Mutational analysis of a nanobody designed against a YhbY family RNA-binding protein

The target is a YhbY family RNA-binding protein from Ferrovum: MVPVVVPPLKLPEMGATLELTVAERVRLRQEAHRLNPVVLMGQSGMTEALLLEIERALRAHGLIKVKASGVDTVEARSALANILTQRLSAASVQQIGKILVLYRPR

The starting nanobody, numbered sequentially like the target, is: EVKLVESGGGLVQPGGSLRLSCAASGFTISNYISGWYRQTPGKQRDLVADILTDFNGGYGDSVKGRFTISRDNTKNTVYLQMNSLKPEDTAVYYCAALRLAPPSSKYWGQGTQVTVSS

Structure prediction before any mutation:
């Protein structure tokens, strides 16, 4: 029986979540208020394709909303945000229902 | 009924290798995002490596090139191959499994100690 070895992705290297000051968090929450989601998380869940889509959105906009319609609890959405921010070196600005607000400086 | 059991930790000299195993029972690990976290006293658990349901693996900067995560679906087990170990890798290592689709669930193992010391 041979384990499957998963090679590194072309996404940015996974590292520490981006830290935000209190002032930055307040400003980003205000800026995010008027945004519409640009990434809709499908029923396939957390996949490489989803990570690449969010990475592309972060590169283009810096501050984005991801709609996690298929994630049914606050705890699960928080866990999702932790995975995304760690994998993409981003910050979680806030969670509004099933919407995750993510930020990474361009 | 649902359980994650880590094994393979221990004491090793710097430069050595260990292989951690995380055996899942009561659920199918391949339906979950699974990974390895580590914790030192007084700190939060840090993500070391994770593996997505489509086998996409990610690694923290401090372990990239030295650690390899893998999953064997027929054994319902996730592995962490740890090479070129350093004293700063000393921690309790936890396996976790997360399902985001309804019904969402998250499971943790009990942890296994890894100590890298001369």
């Amino acid at each position: 029986m041979v384990p499957v070895v998963v090679p590194p992705l072309k996404l940015p290297e996974m590292g520490a979540t981006l830290e935000l000051t209190v002032a930055e968090r307040v400003r980003l929450r205000q800026e995010a208020h008027r945004l519409n989601p640009v990434v809709l998380m499908g029923q396939s869940g957390m996949t490489e394709a989803l990570l690449l889509e969010i990475e592309r959105a972060l590169r283009a906009h810096g501050l984005i909303k991801v709609k996690a319609s298929g994630v049914d609890t606050v705890e699960a959405r928080s866990a999702l945000a932790n995975i995304l921010t760690q994998r993409l070196s981003a910050a979680s600005v806030q969670q509004i229902g099933k919407i995750l607000v993510l930020y990474r400086p361009r | 009924e649902v359980k994650l059991v880590e094994s393979g930790g221990g004491l090793v000299q710097p430069g050595g290798s260990l292989r951690l195993s995380c055996a899942a029972s009561g659920f199918t690990i391949s339906n979950y995002i699974s990974g390895w976290y580590r914790q030192t006293p007084g700190k939060q658990r840090d993500l070391v490596a994770d593996i997505l349901t489509d086998f996409n693996g990610g690694y923290g900067d401090s372990v990239k090139g030295r650690f390899t995560i893998s999953r064997d679906n027929t054994k319902n087990t996730v592995y962490l191959q740890m090479n070129s170990l350093k004293p700063e890798d000393t921690a309790v290592y936890y396996c976790a499994a997360l399902r985001l689709a309804p019904p969402s669930s998250k499971y943790w193992g009990q942890g296994t100690q890894v100590t890298v010391s001369s």

All structures and changes in binding described here are computed predictions, and none has been confirmed by measurement.

1. The first mutant carries G57T in CDR2, where the binder's glycine only grazes target R87. Here the mutation greatly raises predicted binding over the starting design, and the mutant becomes the incumbent. The threonine itself still makes little contact with R87, although binder S104 gains a hydrogen bond to target T73. A β-branched residue may help by restricting a backbone that glycine leaves flexible.

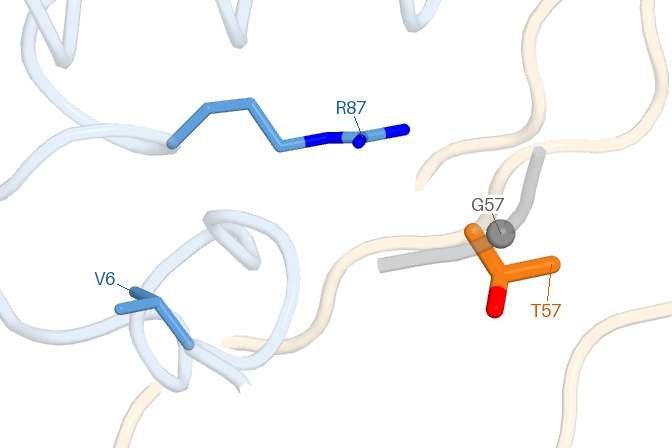
Binder mutation G57T is shown with target V6 and R87, with the old side chain in gray, the new one in orange and target residues in blue. Only one of the repeated predictions is pictured each time, with dashes for its possible hydrogen bonds; the text counts only contacts that most of the models share.

2. L52I+T53S alters two CDR2 neighbours: L52 rests against target M46, T47 and R87, while T53 brushes M46. Relative to the incumbent, the pair is predicted to weaken the association severely. No reliable bound arrangement emerges. Moving the branch point of residue 52 nearer the backbone could spoil its fit, but neither mutation is tested alone.

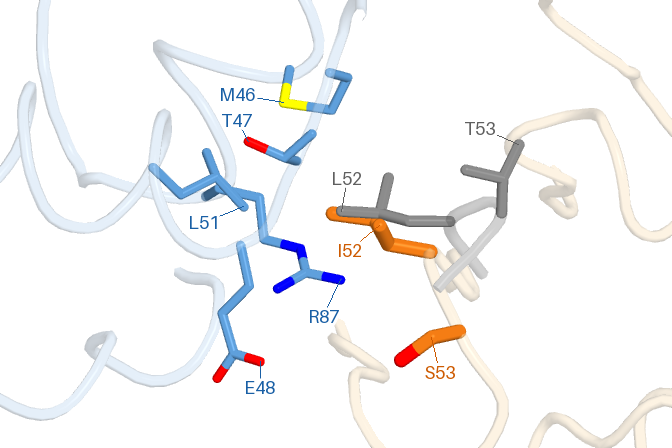
Binder mutations L52I+T53S are shown with target M46, T47, E48, L51 and R87.

3. L52E+D54K replaces the same leucine together with binder D54, which lies against target T47 and hydrogen-bonds to the backbone of E48. Following these mutations, the modelled complex shows greatly impaired binding, and the nanobody cannot be placed with confidence. Burying a carboxylate near target M46 and removing the aspartate's hydrogen bond are both plausible costs.

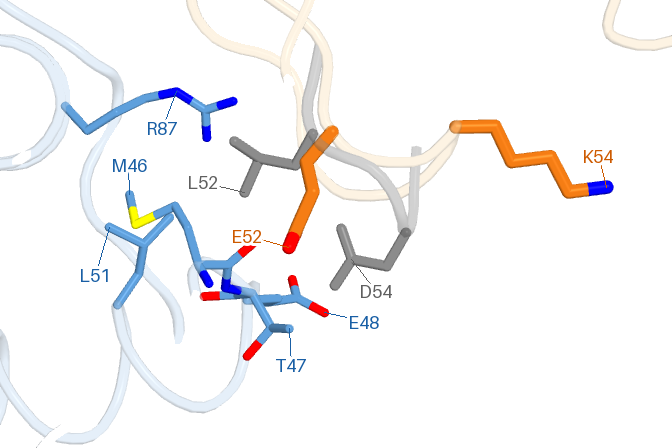
L52E+D54K is overlaid on the incumbent's pose beside target M46, T47, E48, L51 and R87.

4. T57Y puts an aromatic ring in place of the CDR2 threonine that skims target R87. Here the mutation sharply lowers predicted binding. The tyrosine hardly engages R87, but its neighbours shift: binder L52 trades target M46 and T47 for I83, and binder D54 loses its packing on T47. The bulky ring seems to disturb the seating of CDR2.

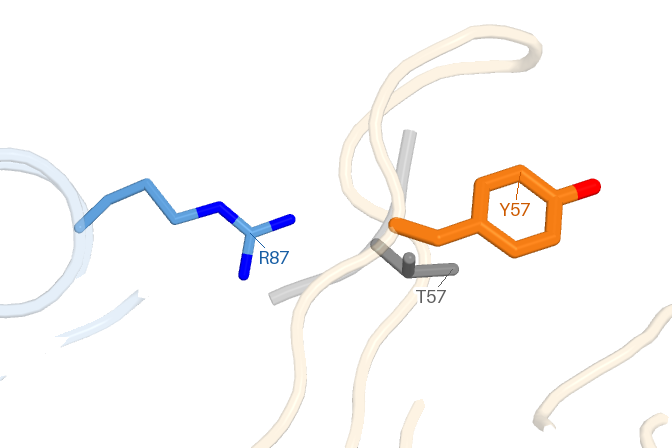
Binder mutation T57Y is shown with target R87.

5. T53M lengthens the CDR2 residue that lightly touches target M46. Relative to the incumbent, the mutation leaves the predicted association essentially unaltered, and it is not retained. The methionine finds no lasting partner on the target, which suggests that a flexible chain can be accommodated here without contributing.

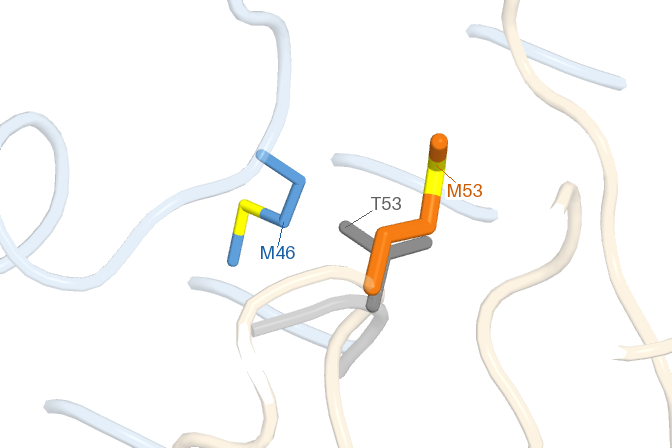
Binder mutation T53M is shown with target M46.

6. T53S+L100R trims that threonine and replaces the CDR3 leucine lodged against target V71, A76 and L80. Following the two mutations, computed binding is severely impaired, with no dependable model of the complex. A charged guanidinium would suit this nonpolar patch poorly, although a contribution from T53S cannot be excluded.

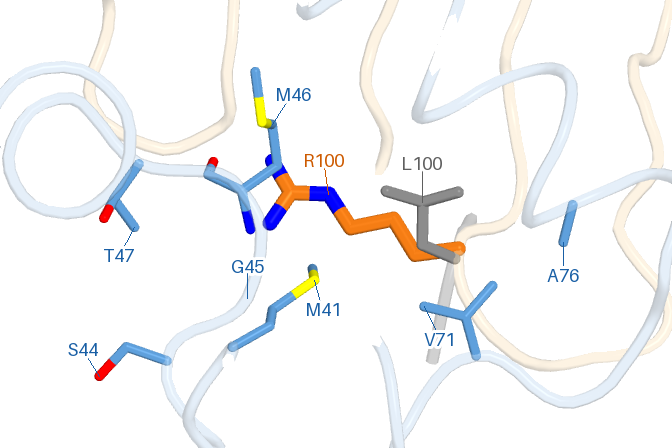
L100R is overlaid on the incumbent's pose near target M41, M46, V71 and A76.

7. L100Y changes only the binder leucine that meets target V71, A76 and L80. Here the mutation lowers predicted binding by a wide margin and leaves the binding geometry unresolved. The patch probably prefers an aliphatic side chain to a longer, rigid ring with a polar tip.

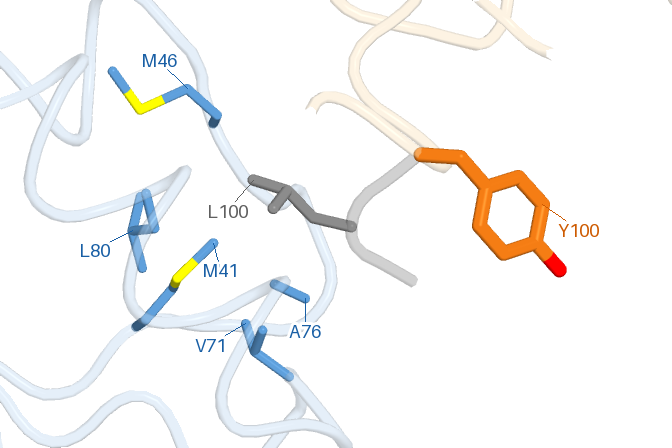
L100Y is overlaid on the incumbent's pose among target M41, M46, V71, A76 and L80.

8. S104K replaces a CDR3 serine that hydrogen-bonds to target D72 and T73. Relative to the incumbent, the mutation greatly weakens the predicted association. No trustworthy pose is obtained, even though the acidic D72 might seem a natural partner for lysine. The long side chain may simply lack room so close to the target backbone.

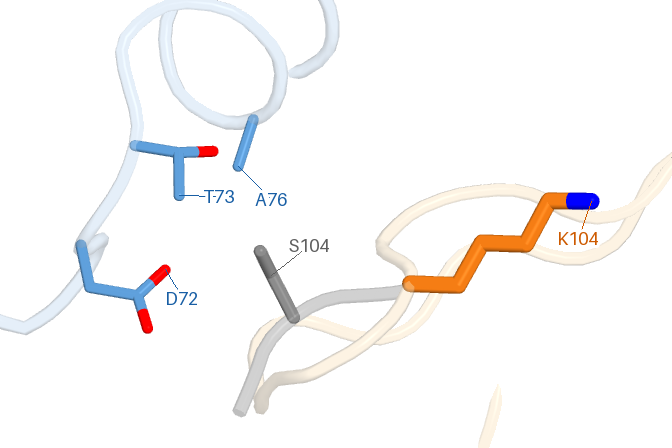
S104K is overlaid on the incumbent's pose beside target D72, T73 and A76.

9. P103G removes a CDR3 proline in marginal contact with target D72. Following the mutation, the complex is predicted to show impaired binding. The glycine has no persistent contact, and binder S104 loses its hydrogen bond to D72. The proline ring probably matters by holding the loop in shape for its neighbours.

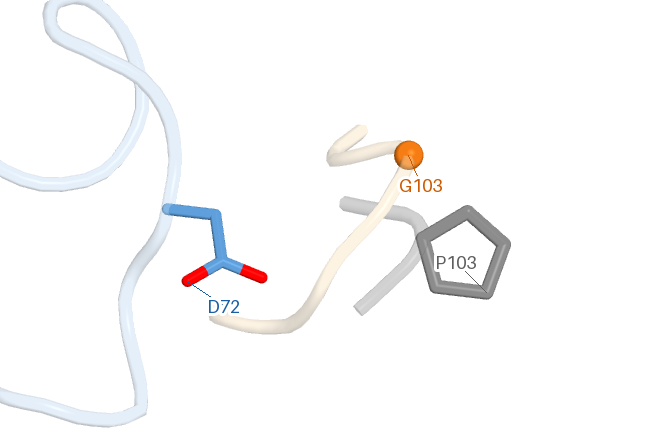
Binder mutation P103G is shown with target D72.

10. K106L exchanges a lysine late in CDR3 that has no stable contact with the target. Here the mutation raises predicted binding and is carried forward. The leucine settles against E75 and A79 on a target helix, while binder L98 gains target A76 and framework L47 gains target N82 and I83. The added nonpolar packing along the helix apparently outweighs the contacts lost by binder I33 and D54.

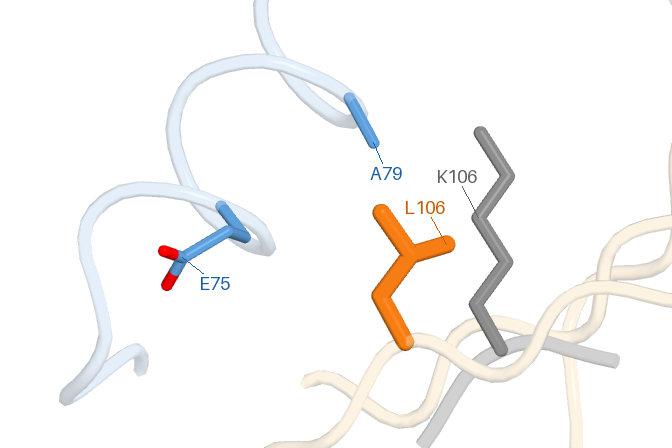
Binder mutation K106L is shown with target E75 and A79.

11. A101G+S104N changes two CDR3 residues: A101 grazes target G70, and S104 now lies against target V71 and hydrogen-bonds to D72 and T73. Relative to the incumbent, the pair strengthens the predicted association, and both mutations are kept. G101 only skirts target Q43 and G70, and N104 holds no steady contact. The gains appear in CDR2, where L52 reaches target L51, and T53 meets target G45 and forms a backbone-to-backbone hydrogen bond with M46. A reshaped CDR3 may let CDR2 sit closer, though neither mutation can be credited separately.

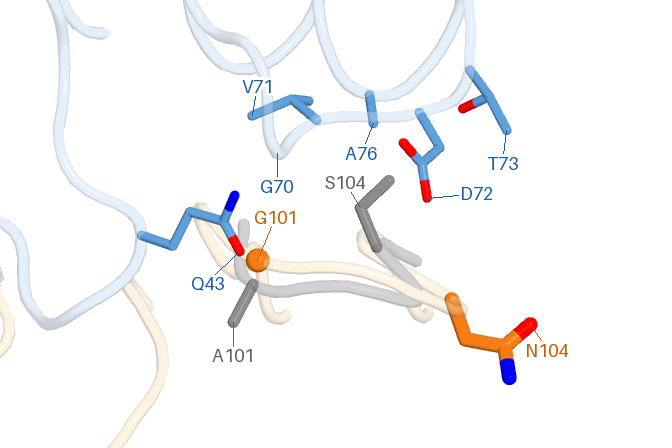
Binder mutations A101G+S104N are shown with target Q43, G70, V71, D72, T73 and A76.

12. N56S shortens a CDR2 asparagine that hydrogen-bonds to target R87 through both backbone and side chain. Following the mutation, the modelled complex shows much poorer binding. Serine keeps the bonds to R87 and adds one to target E48, yet binder T53, D61 and L100 lose packing on target G45, G15 and Q43, respectively. Satisfying the shorter side chain may pull the wider interface out of register.

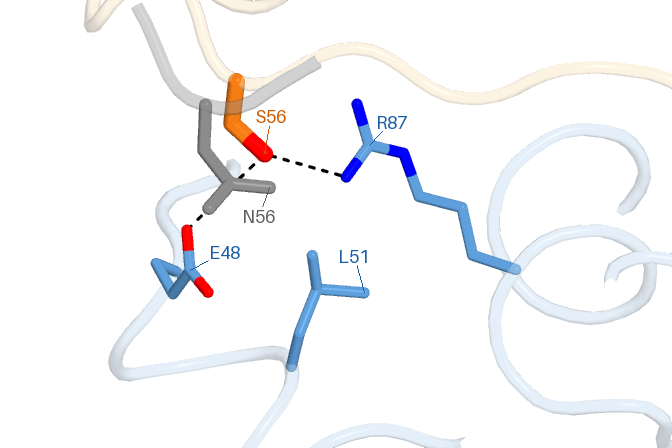
Binder mutation N56S is shown with target E48, L51 and R87.

13. N56S+S105D combines that mutation with one at CDR3 S105, which hydrogen-bonds to the backbone of target G70 and touches V71. Here the pair strongly lowers predicted binding. D105 bonds to the backbone of target D72 and T73 but brings its negative charge close to that of D72, and binder T53 loses its backbone pairing with target M46. Repulsion is plausible, although N56S alone already produces a large loss.

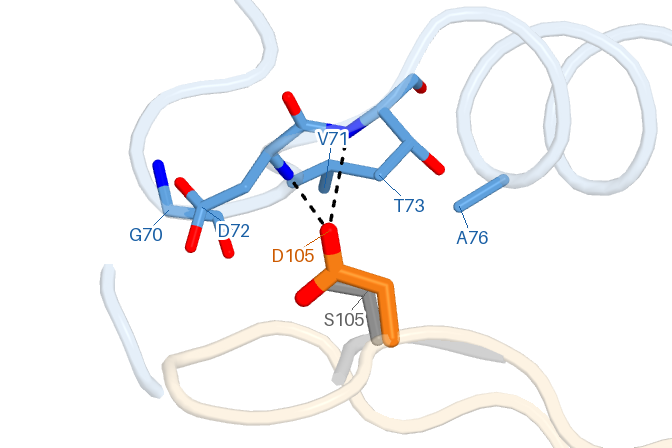
Binder mutation S105D is shown with target G70, V71, D72, T73 and A76.

14. P102Q replaces the CDR3 proline that rests on target G70. Relative to the incumbent, the mutation weakens the computed association. Glutamine still contacts G70, but binder L100 parts from target Q43. As at position 103, proline may serve mainly to constrain the loop.

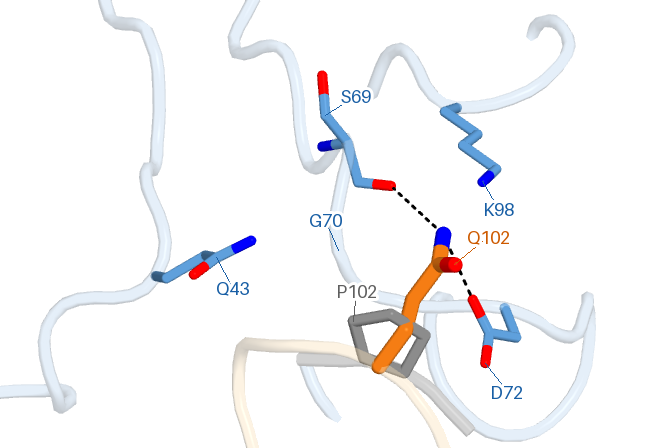
Binder mutation P102Q is shown with target Q43, S69, G70, D72 and K98.

15. G101N adds a side chain where CDR3 passes lightly over target Q43 and G70. Following the mutation, predicted binding is heavily impaired. N101 scarcely touches Q43, and despite new contacts from binder K64 and N104, the CDR2 contacts gained with A101G+S104N disappear. This reversal suggests that the incumbent's arrangement depends on the small size or backbone freedom of glycine.

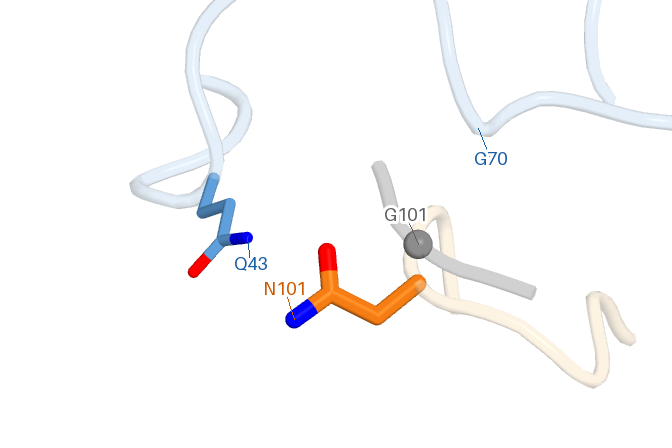
Binder mutation G101N is shown with target Q43 and G70.

16. L100V shortens the CDR3 leucine, which in the incumbent sits among target M41, Q43, M46 and L80. Here the mutation lowers predicted binding. Valine reaches only target M41 and V71, and binder P102 leaves target G70. It appears to offer suitable chemistry with too little reach, consistent with a milder penalty than that of tyrosine.

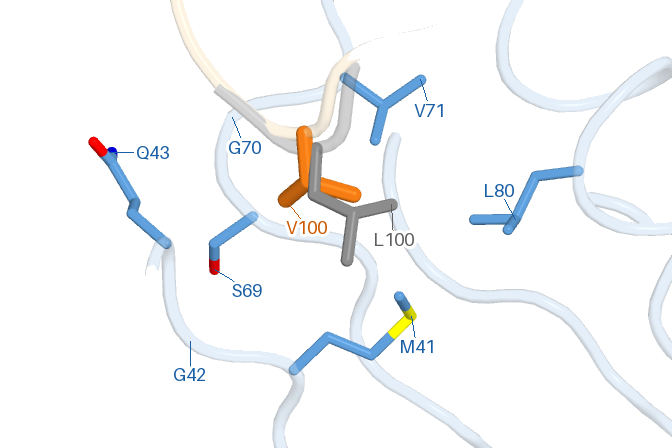
Binder mutation L100V is shown with target M41, Q43, G70, V71 and L80.

17. G58N+P102S alters a CDR2 glycine at the fringe of target R87 and the CDR3 proline on target G70. Relative to the incumbent, the pair is expected to weaken the association greatly. N58 lies against R87 and S102 hydrogen-bonds to the G70 backbone, but binder T57 loses a backbone bond to R87, and binder L52 and T53 lose target L51 and G45. Either mutation could change a loop's conformation enough to offset the new contacts.

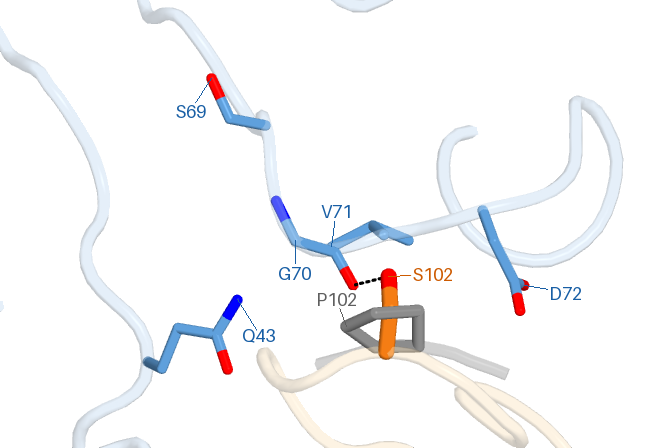
Binder mutation P102S is shown with target Q43, S69, G70, V71 and D72.

18. L52M substitutes an unbranched chain for the CDR2 leucine nestled among target M46, T47, L51 and R87. Following the mutation, the complex shows far weaker predicted binding. Methionine keeps these partners and adds target E48, while framework D61 and K64 lose hydrogen bonds to the backbone of target G15 and E13. The local contacts do not explain so large an effect.

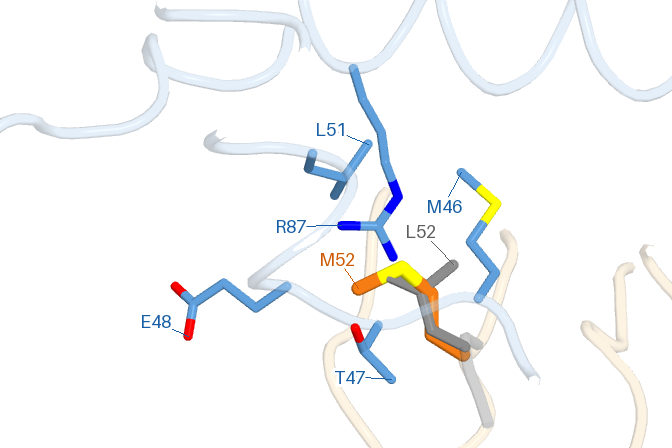
Binder mutation L52M is shown with target M46, T47, E48, L51 and R87.

19. T53W replaces the CDR2 threonine, which now lies on target G45 and hydrogen-bonds to the backbone of M46. Here the mutation drastically lowers predicted binding, and no credible complex is obtained. Methionine is tolerated in the earlier incumbent, where this contact is loose, but a rigid indole probably cannot fit against the closely held target loop.

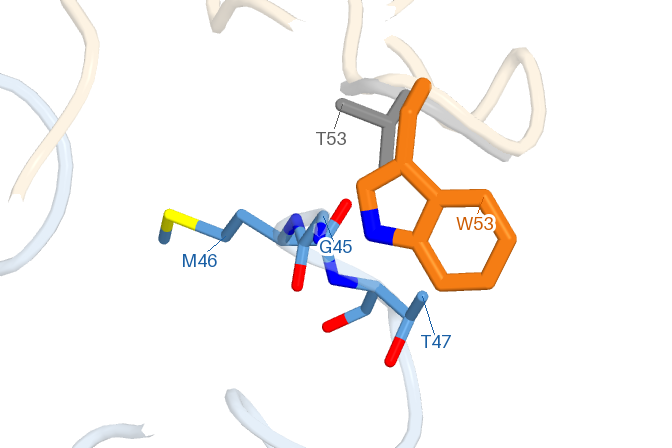
T53W is overlaid on the incumbent's pose beside target G45, M46 and T47.

The best design overall is mutant 11, which carries G57T+A101G+S104N+K106L, has a confidently modelled interface and is predicted to bind far better than the start. Its sequence is: EVKLVESGGGLVQPGGSLRLSCAASGFTISNYISGWYRQTPGKQRDLVADILTDFNTGYGDSVKGRFTISRDNTKNTVYLQMNSLKPEDTAVYYCAALRLGPPNSLYWGQGTQVTVSS

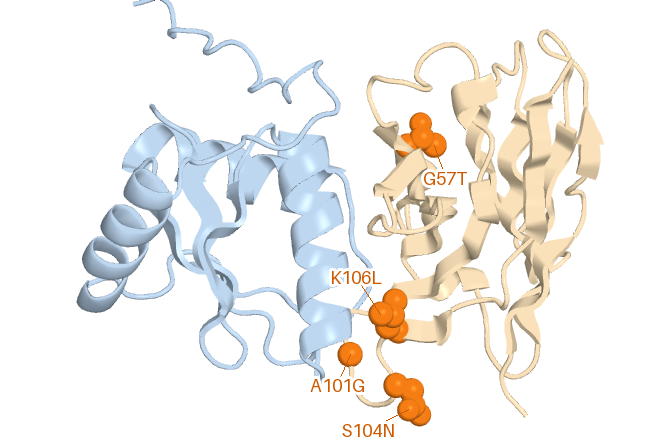
The final complex is shown with the target in pale blue, the binder in pale orange and the side chains that differ from the start as orange spheres.

The predictions favor a binder that holds CDR2 closely against target G45 to E48, L51 and R87. On the binder, this calls for leucine at 52, aspartate at 54 and asparagine at 56, with T53 bonded to the target backbone and D50 forming a salt bridge to R87. Threonine is preferred at 57 over both glycine and tyrosine. In CDR3, leucines supply the nonpolar packing: L100 fits among target M41, Q43, M46 and L80, while L98 and L106 cover the target helix from E75 to L80. G101, P102 and P103 appear to shape the loop, and S105 bonds to the backbone of target G70. Framework L47, D61, K64 and W108 extend the interface.

The predictions disfavor aromatic bulk at binder positions 53, 57 and 100, lysine at 104, asparagine at 101 and the loss of either proline. New charges at 52, 100 and 105 are also suspect, although they are tested only in combination. Even the conservative L52M, N56S and L100V reduce predicted binding, so a mutation is best judged by whether the rest of the interface stays seated as well as by the contacts it adds.